# Side-chain swaps in a minibinder against nitrite reductase

Target, nitrite reductase from Hyphomicrobiales (possibly one domain of it): MKILAANRLIDGIAVWLGPNGNWVEDIRDADVVRDATGEEQLLATARDAFGNNLIVDPELIDVDLIDGEVIPRRLRERIRAAGPSIHPNLGKQAARNAVVHLT

Starting binder, 93 residues: GNLKEDEQERVEMPVVIFEVDGVTRYWDATIRLKRADGLYTGVIEFFEIANENAKEGSTGNVAVFGYRLDLDSADEAIKKVFELGKKDLEKRL

The predicted pose of the binder on its target:
Amino acid sequence: MKILAANRLIDGIAVWLGPNGNWVEDIRDADVVRDATGEEQLLATARDAFGNNLIVDPELIDVDLIDGEVIPRRLRERIRAAGPSIHPNLGKQAARNAVVHLT
Amino acid sequence: GNLKEDEQERVEMPVVIFEVDGVTRYWDATIRLKRADGLYTGVIEFFEIANENAKEGSTGNVAVFGYRLDLDSADEAIKKVFELGKKDLEKRL
């Protein structure tokens, strides 16, 4: 099974492509696809978003559904799904707006 | 080298080391660079790691920063994103 991951250009955070062509900040809301047709549809939508400067580095990633949770197979992708969190007391929801600045 | 409009590059950076309150902390970094609207937009993701050699063994802490830069080359943009990202990460620690 696969989902599509990218980084949002306006603030740099990890985002996933959702089922309505929207970019979600919570991996639980990602559109999970099971075949090549679904993969091609995710990539086509991501290519359009890339060309409109919404995201960078779109990539299909391998996931498993475990107890209804979307779990990336690679460790680094699981950590991206939990972050950013350089303020341990704030958690992921508070860290979604990590600083993006400069010209 | 230069990126053409709407081209992108992903670069793995050297491990960054900070000492905070007597504790040494190690950070792996990935830069994602895109040429968009005549500027370089760079996103840097830092992943905390257990030691200098543990690049794939993240401890779970993540920081992310983005920059838009009017520079002449992709190599200059990558260097500047790394410089600014390290400085901003240090401020957050």
């Amino acid at each position: 099974m696969k989902i599509l991951a990218a980084n949002r250009l306006i603030d740099g955070i990890a985002v996933w492509l959702g089922p309505n062509g929207n970019w979600v900040e919570d991996i639980r809301d990602a559109d999970v696809v099971r075949d090549a047709t679904g993969e091609e549809q995710l990539l086509a939508t991501a290519r359009d978003a890339f060309g409109n400067n919404l995201i960078v580095d779109p990539e299909l990633i391998d996931v498993d559904l475990i107890d209804g949770e979307v779990i990336p197979r690679r460790l680094r992708e699981r950590i991206r799904a939990a972050g950013p969190s350089i303020h341990p007391n704030l958690g992921k929801q508070a860290a979604r707006n990590a600083v993006v600045h400069l010209t | 080298g230069n990126l053409k409009e709407d081209e992108q590059e992903r670069v793995e950076m050297p491990v960054v080391i900070f000492e905070v309150d007597g504790v040494t902390r190690y950070w792996d970094a990935t830069i994602r660079l895109k040429r968009a609207d005549g500027l370089y937009t760079g996103v840097i993701e830092f992943f905390e790691i257990a030691n200098e050699n543990a690049k794939e063994g993240s401890t779970g802490n993540v920081a992310v920063f983005g920059y838009r830069l009017d520079l002449d080359s992709a190599d200059e943009a990558i260097k500047k994103v790394f410089e600014l990202g390290k400085k901003d990460l240090e401020k957050r620690l």

The target site includes a loop and strand carrying V56 and the acidic D57 and E59, with F50 and N53 alongside. Target residues N7 to I13 form another stretch, and a helix presents the basic R76 and R80 among the nonpolar L75 and I79. The binder meets this surface mainly with its strands.

Nothing here is measured: all structures and effects on binding are predictions. Each variant is compared with the template, the best design up to that point, and every swap is in the binder.

## 1. Position 68

The binder's R68, on strand 5, has no stable contact with the target. Is R to F at position 68 a help, a hindrance or neither?

It is a predicted hindrance, so the template stays. The new ring lies against target L102, and binder A36 meets target N53. These added contacts do not explain the decline.

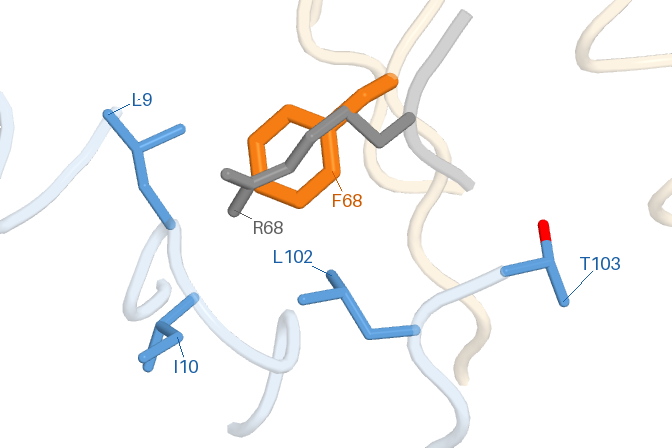
R to F at position 68 near target L9, I10, L102 and T103, with the old side chain gray, the new one orange and target residues blue. Throughout, dashed lines are the polar contacts of just the one model drawn; the text goes by what most predictions agree on, which may be fewer bonds.

## 2. Positions 55, 64 and 68

The backbone of binder K55 hydrogen-bonds to target R76, binder V64 rests on target G12, I13 and P84, and binder R68 has no regular partner. Do K to E at position 55, V to E at position 64 and R to K at position 68 make a better binder?

No, it is predicted to be far worse and is set aside. It cannot be placed reliably on the target, so its contacts are unknown. Burying a charge at position 64 is a plausible cause, but no swap is isolated.

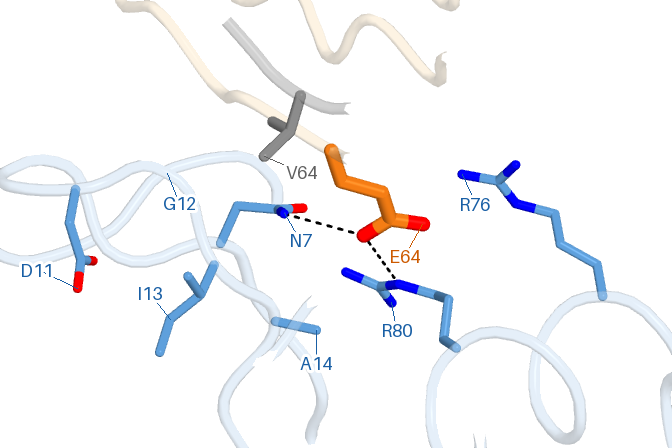
V to E at position 64, with target N7, D11, G12, I13, A14, R76 and R80.

## 3. Position 57

G57, in a binder loop, only grazes target L75. Does G to P at position 57 improve on the template?

Yes, it gives the better predicted binder and becomes the template. Proline nestles against target L75, R76 and I79, probably supplying nonpolar surface while stiffening the loop. The binder shifts: its K34 meets target L9, its A36 meets target N53, and its E45 loses a hydrogen bond to target N7.

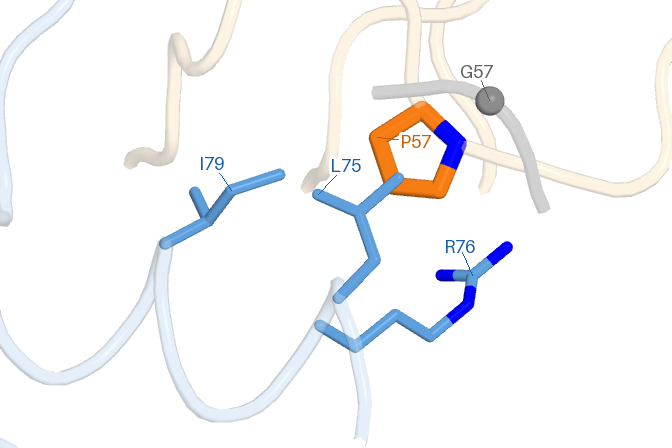
G to P at position 57, with target L75, R76 and I79.

## 4. Position 62

Binder V62, on strand 5, touches target I79 and P84 and pairs backbones with S85. True or false: with V to Y at position 62, binding falls below the template's?

False; predicted binding improves, and tyrosine is carried forward. It keeps those contacts and also reaches target R80 and G83, while binder E45 regains its bond to target N7. The larger ring likely covers this end of the helix more fully.

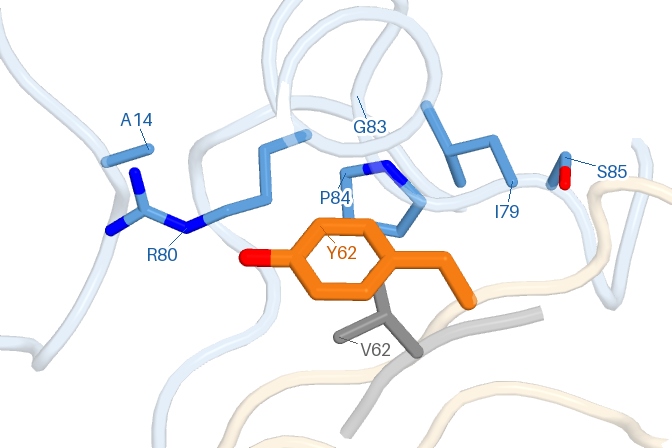
V to Y at position 62, with target A14, I79, R80, G83, P84 and S85.

## 5. Positions 62, 70 and 93

Binder Y62 covers target I79, R80, G83 and P84, while the binder's loop residues D70 and L93 make no lasting contact. How do Y to V at position 62, D to E at position 70 and L to V at position 93 affect recognition?

Predicted recognition suffers, and the template stays. V62 gives up target R80 and G83, and binder E45 loses its bond to target N7. Binder E70 stays unengaged, and V93 skims target I86. Given variant 4, losing the ring is the likely cause.

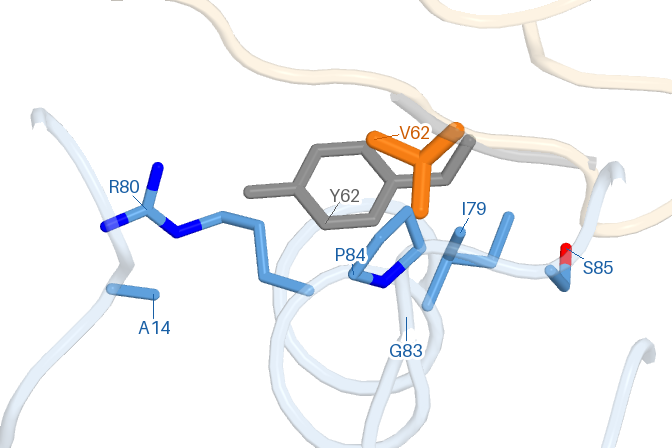
Y to V at position 62, with target A14, I79, R80, G83, P84 and S85.

## 6. Position 71

L71, in a binder loop, has no settled partner on the target. What is your verdict on L to M at position 71: help, hindrance or neither?

Neither, by prediction, so leucine stays. Methionine finds no partner either, which probably explains the tie.

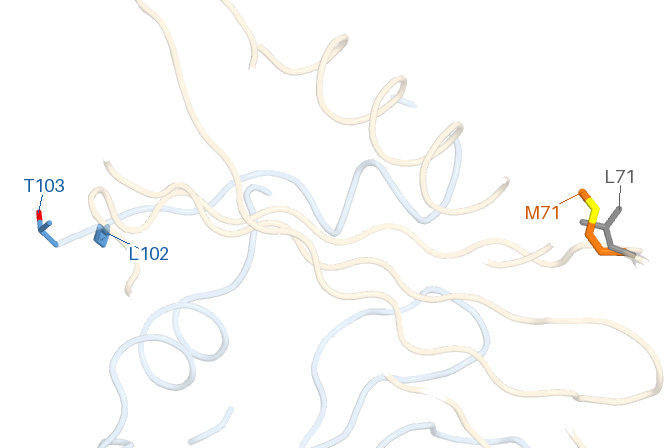
L to M at position 71, with target L102 and T103.

## 7. Positions 6, 62 and 92

Binder D6 brushes target F50 and G51, binder Y62 spans target I79, R80, G83 and P84, and binder R92 skims target I86 and H87. Is a variant with D to N at position 6, Y to H at position 62 and R to K at position 92 predicted to bind better?

No, it is predicted worse and is dropped. H62 keeps target I79 and R80 but loses G83, P84 and the backbone bond to S85. Binder N6 makes only glancing contacts and K92 no stable ones, while binder Q8 and E45 lose hydrogen bonds to target D57 and N7. The smaller, more polar ring may fit less well, though the swaps cannot be separated.

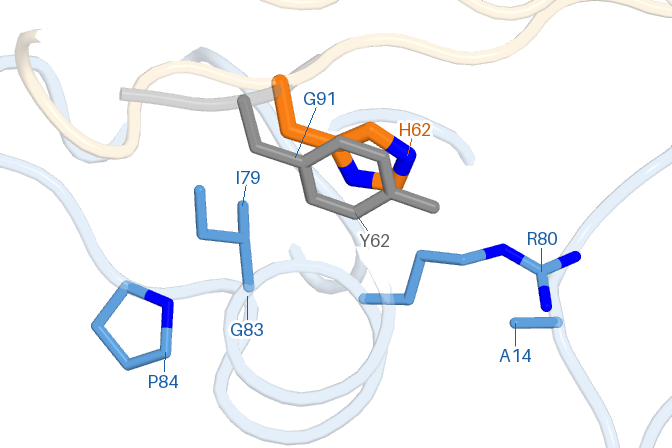
Y to H at position 62, with target A14, I79, R80, G83, P84 and G91.

## 8. Position 84

L84, in the binder's helix, does not consistently reach the target. Does L to Y at position 84 give a better binder than the template?

No, the two are computed to be on par, and leucine stays. Tyrosine also fails to engage the target, so its extra bulk seems to go unused.

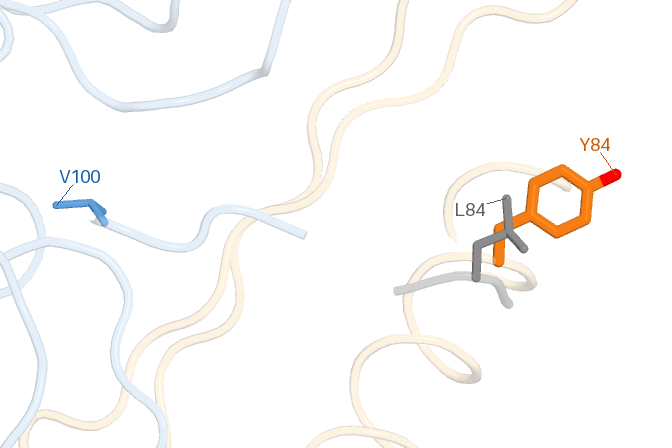
L to Y at position 84, with target V100.

## 9. Positions 6, 64 and 66

Binder D6 grazes target F50 and G51. On strand 5, V64 sits against target G12, I13 and P84, and G66 just reaches target D11. True or false: D to N at position 6, V to E at position 64 and G to F at position 66 together weaken binding?

True, the variant is predicted to bind less well and is not kept. E64 retains only target I13, although F66 covers target I10, D11 and G12, and N6 bonds to the backbone of target G51. Elsewhere, hydrogen bonds to target N53 and I55 appear as those from binder Q8 and E45 to target D57 and N7 vanish. As in variant 2, a charge in a snug nonpolar spot is a suspect, but it is not tested alone.

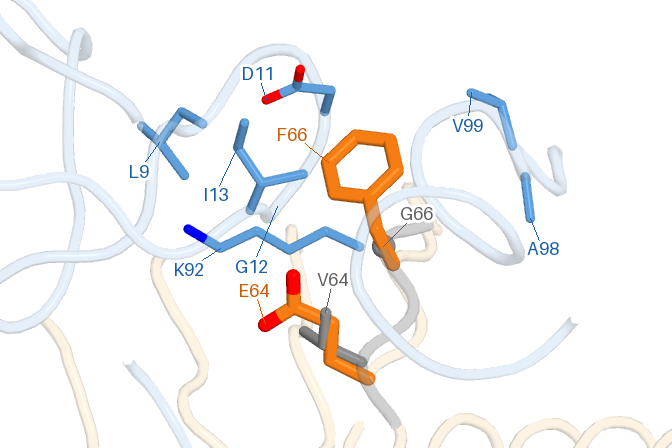
V to E at position 64 and G to F at position 66, with target residues including L9, D11, G12 and I13.

## 10. Position 27

Binder W27, on strand 3, leans on target I86. What does W to Y at position 27 do to recognition?

Modelled recognition looks essentially the same, and the template stands. Tyrosine still meets target I86, although binder N61 no longer does. Either aromatic ring appears adequate.

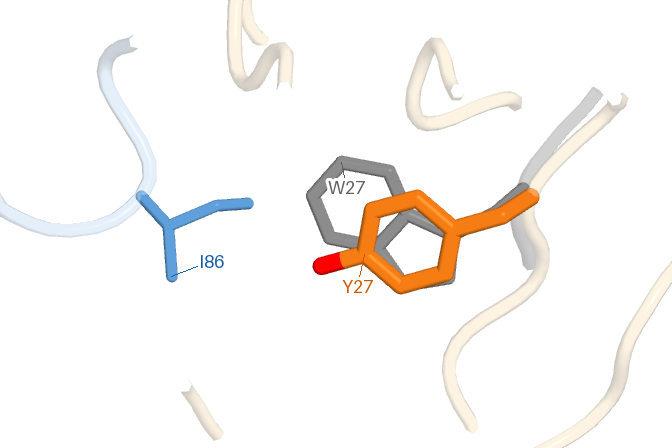
W to Y at position 27, with target I86.

## 11. Positions 41, 68 and 93

Binder T41, on strand 4, touches target L9, while binder R68 and L93 lack regular partners. Taken together, are T to M at position 41, R to D at position 68 and L to Q at position 93 a help, a hindrance or neither?

Neither, in the prediction, so none is kept. M41 still meets target L9, D68 remains free, and Q93 brushes target I86. Binder Q8 loses its bond to target D57, and binder K34 leaves target L9 and V56, with no evident net cost.

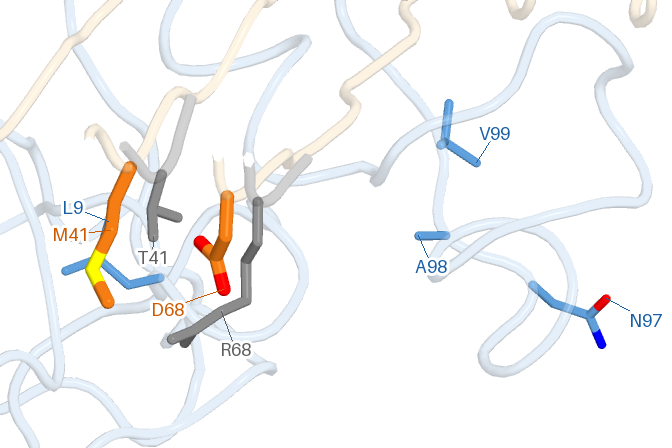
R to D at position 68 and T to M at position 41, with target L9, N97, A98 and V99.

## 12. Position 28

Binder D28, on strand 3, forms a salt bridge with target R76. Is the variant with D to E at position 28 the better binder?

No, it is predicted comparable, and aspartate stays. Glutamate preserves the bridge, and binder E56 also pairs with target R76. Side-chain length seems to matter little between these two acids.

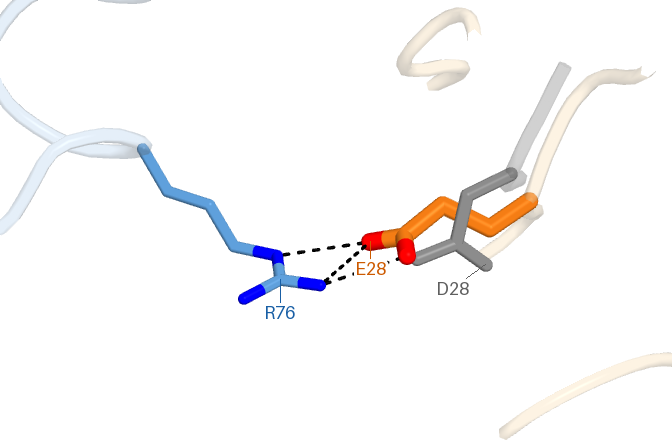
D to E at position 28, with target R76.

## 13. Position 45

Binder E45, on strand 4, hydrogen-bonds to target N7 and lies against R80 in a salt bridge. Does E to W at position 45 outdo the template?

No, it gives a far poorer predicted binder, so glutamate stays. Tryptophan touches target R80 but makes neither polar interaction, and binder R32 and K34 slip off target V56 and L9. Since variant 3 improves despite losing the N7 bond, the missing charge or added bulk is the likelier cause.

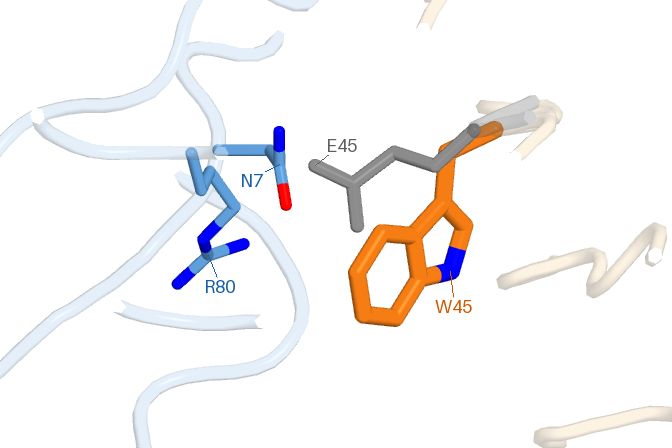
E to W at position 45, with target N7 and R80.

## 14. Positions 10, 32 and 41

Binder R10 forms salt bridges with target D57 and E59. Binder R32 touches target V56 and pairs with D57 but lies near the positive R80, and binder T41 meets target L9. True or false: R to K at position 10, R to K at position 32 and T to V at position 41 together weaken binding?

False; predicted binding improves, and all three enter the template. Both lysines keep the salt bridges, K10 now rests against target D57, and K32 adds a hydrogen bond to target N7 while remaining near R80. V41 keeps target L9, although binder K34 leaves target L9 and V56. Slimmer cations may fit better, and valine may suit a leucine neighbour, but no swap can claim the gain alone.

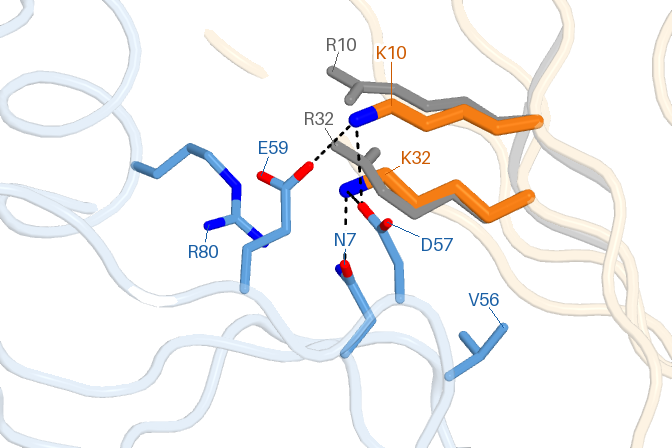
R to K at positions 32 and 10, with target N7, V56, D57, E59 and R80.

## 15. Position 56

E56, in a binder loop, lightly brushes target L75 and R76. How does E to Q at position 56 affect recognition?

Predicted recognition is about the same, so the template holds. Glutamine only skims target R76, suggesting that this peripheral charge contributes little.

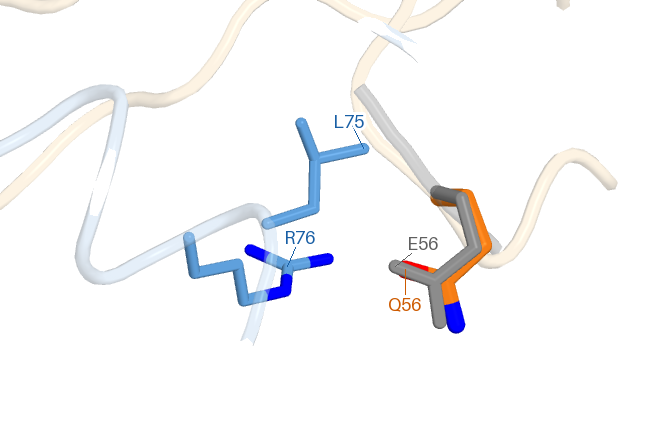
E to Q at position 56, with target L75 and R76.

## 16. Positions 47, 64 and 68

Binder F47 lies across target R76, I79 and R80, and binder V64 touches target G12. In this template, binder R68 rests on target I10 and hydrogen-bonds to the backbones of L9 and I10. Do F to Y at position 47, V to T at position 64 and R to I at position 68 help, hinder or do neither?

They hinder predicted binding and are not kept. Y47 bonds to the backbone of target R76 but loses R80, while T64 bonds to the backbone of target G12 and reaches I13. I68 keeps none of the arginine's contacts, and binder D37 loses its bond to target N53. The new hydrogen bonds apparently fail to offset the losses, though each swap's share is unknown.

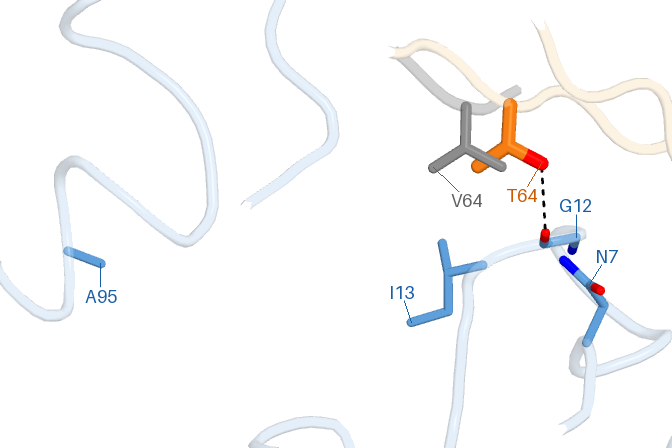
V to T at position 64, with target N7, G12, I13 and A95.

## 17. Position 32

Binder K32, on strand 3, bonds to target N7, touches V56 and forms a salt bridge with D57. Is K to F at position 32 predicted to improve binding?

No, it is predicted worse, and lysine stays. The ring still touches target V56 and D57 and removes the like charge near R80, but both polar links go. Binder K10 also loses its bridges to target D57 and E59, while binder V43 gains contact with target V56. Pairing with the acidic patch probably outweighs relief from repulsion.

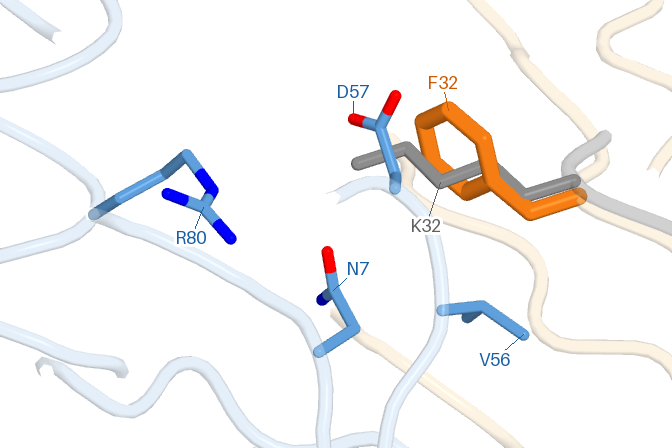
K to F at position 32, with target N7, V56, D57 and R80.

## 18. Position 6

Binder D6, on strand 1, makes glancing contact with target F50 and G51. Does D to N at position 6, on its own, give a better binder than the template?

No, they are predicted to be on par, and the template stands. Asparagine settles against target G51 and bonds to its backbone, while binder K10 loses its bridge to target E59. Gain and loss may cancel.

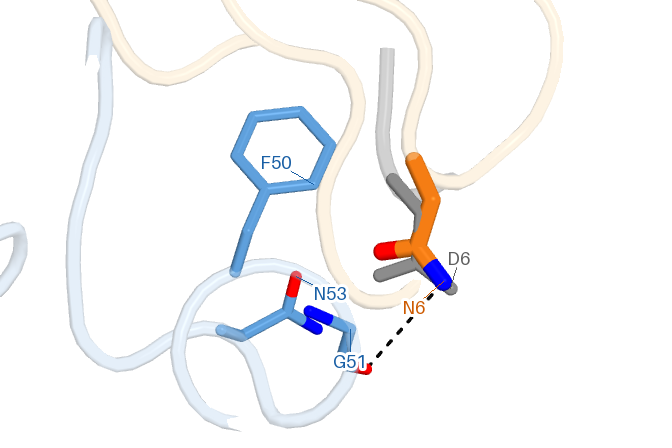
D to N at position 6, with target F50, G51 and N53.

## What this target wants from a binder

The best design overall is variant 14, predicted to bind far better than the start. It carries G to P at position 57, V to Y at position 62, R to K at positions 10 and 32, and T to V at position 41.

Its sequence: GNLKEDEQEKVEMPVVIFEVDGVTRYWDATIKLKRADGLYVGVIEFFEIANENAKEPSTGNYAVFGYRLDLDSADEAIKKVFELGKKDLEKRL

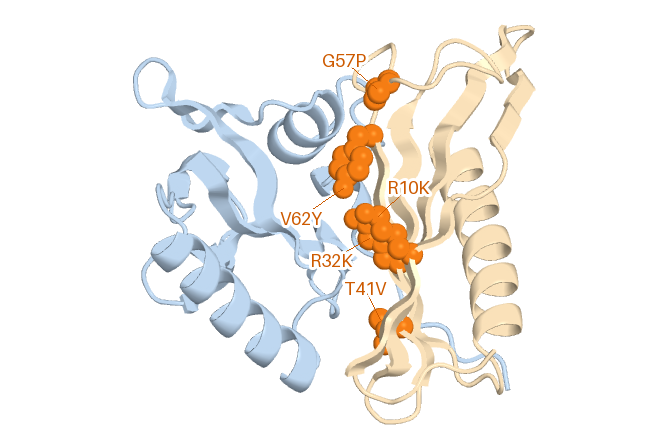
The final complex, with the target pale blue, the binder pale orange and side chains that differ from the start as orange spheres.

The predictions favor rings against the target helix bearing L75, R76, I79 and R80. Binder P57 and Y62 each improve predicted binding as single swaps, and binder F47 shares that surface. Valines at binder positions 41, 43 and 64 cover target L9, N7 and G12.

They also favor matched charges: lysines at binder positions 10 and 32 for the target's D57 and E59 patch, glutamate at 45 for target R80, and either acid at 28 for target R76. Binder Q8, K34, D37 and R68 add hydrogen bonds to the target's backbone and N53.

The predictions argue against aromatic replacements for the charged residues at binder positions 32, 45 and 68, and against a smaller side chain at 62. Polar or charged residues at 64 look unfavorable too, though that evidence comes only from combined swaps. The single swaps at positions 6, 27, 56, 71 and 84, at the fringe of the interface or outside it, leave predicted binding about the same.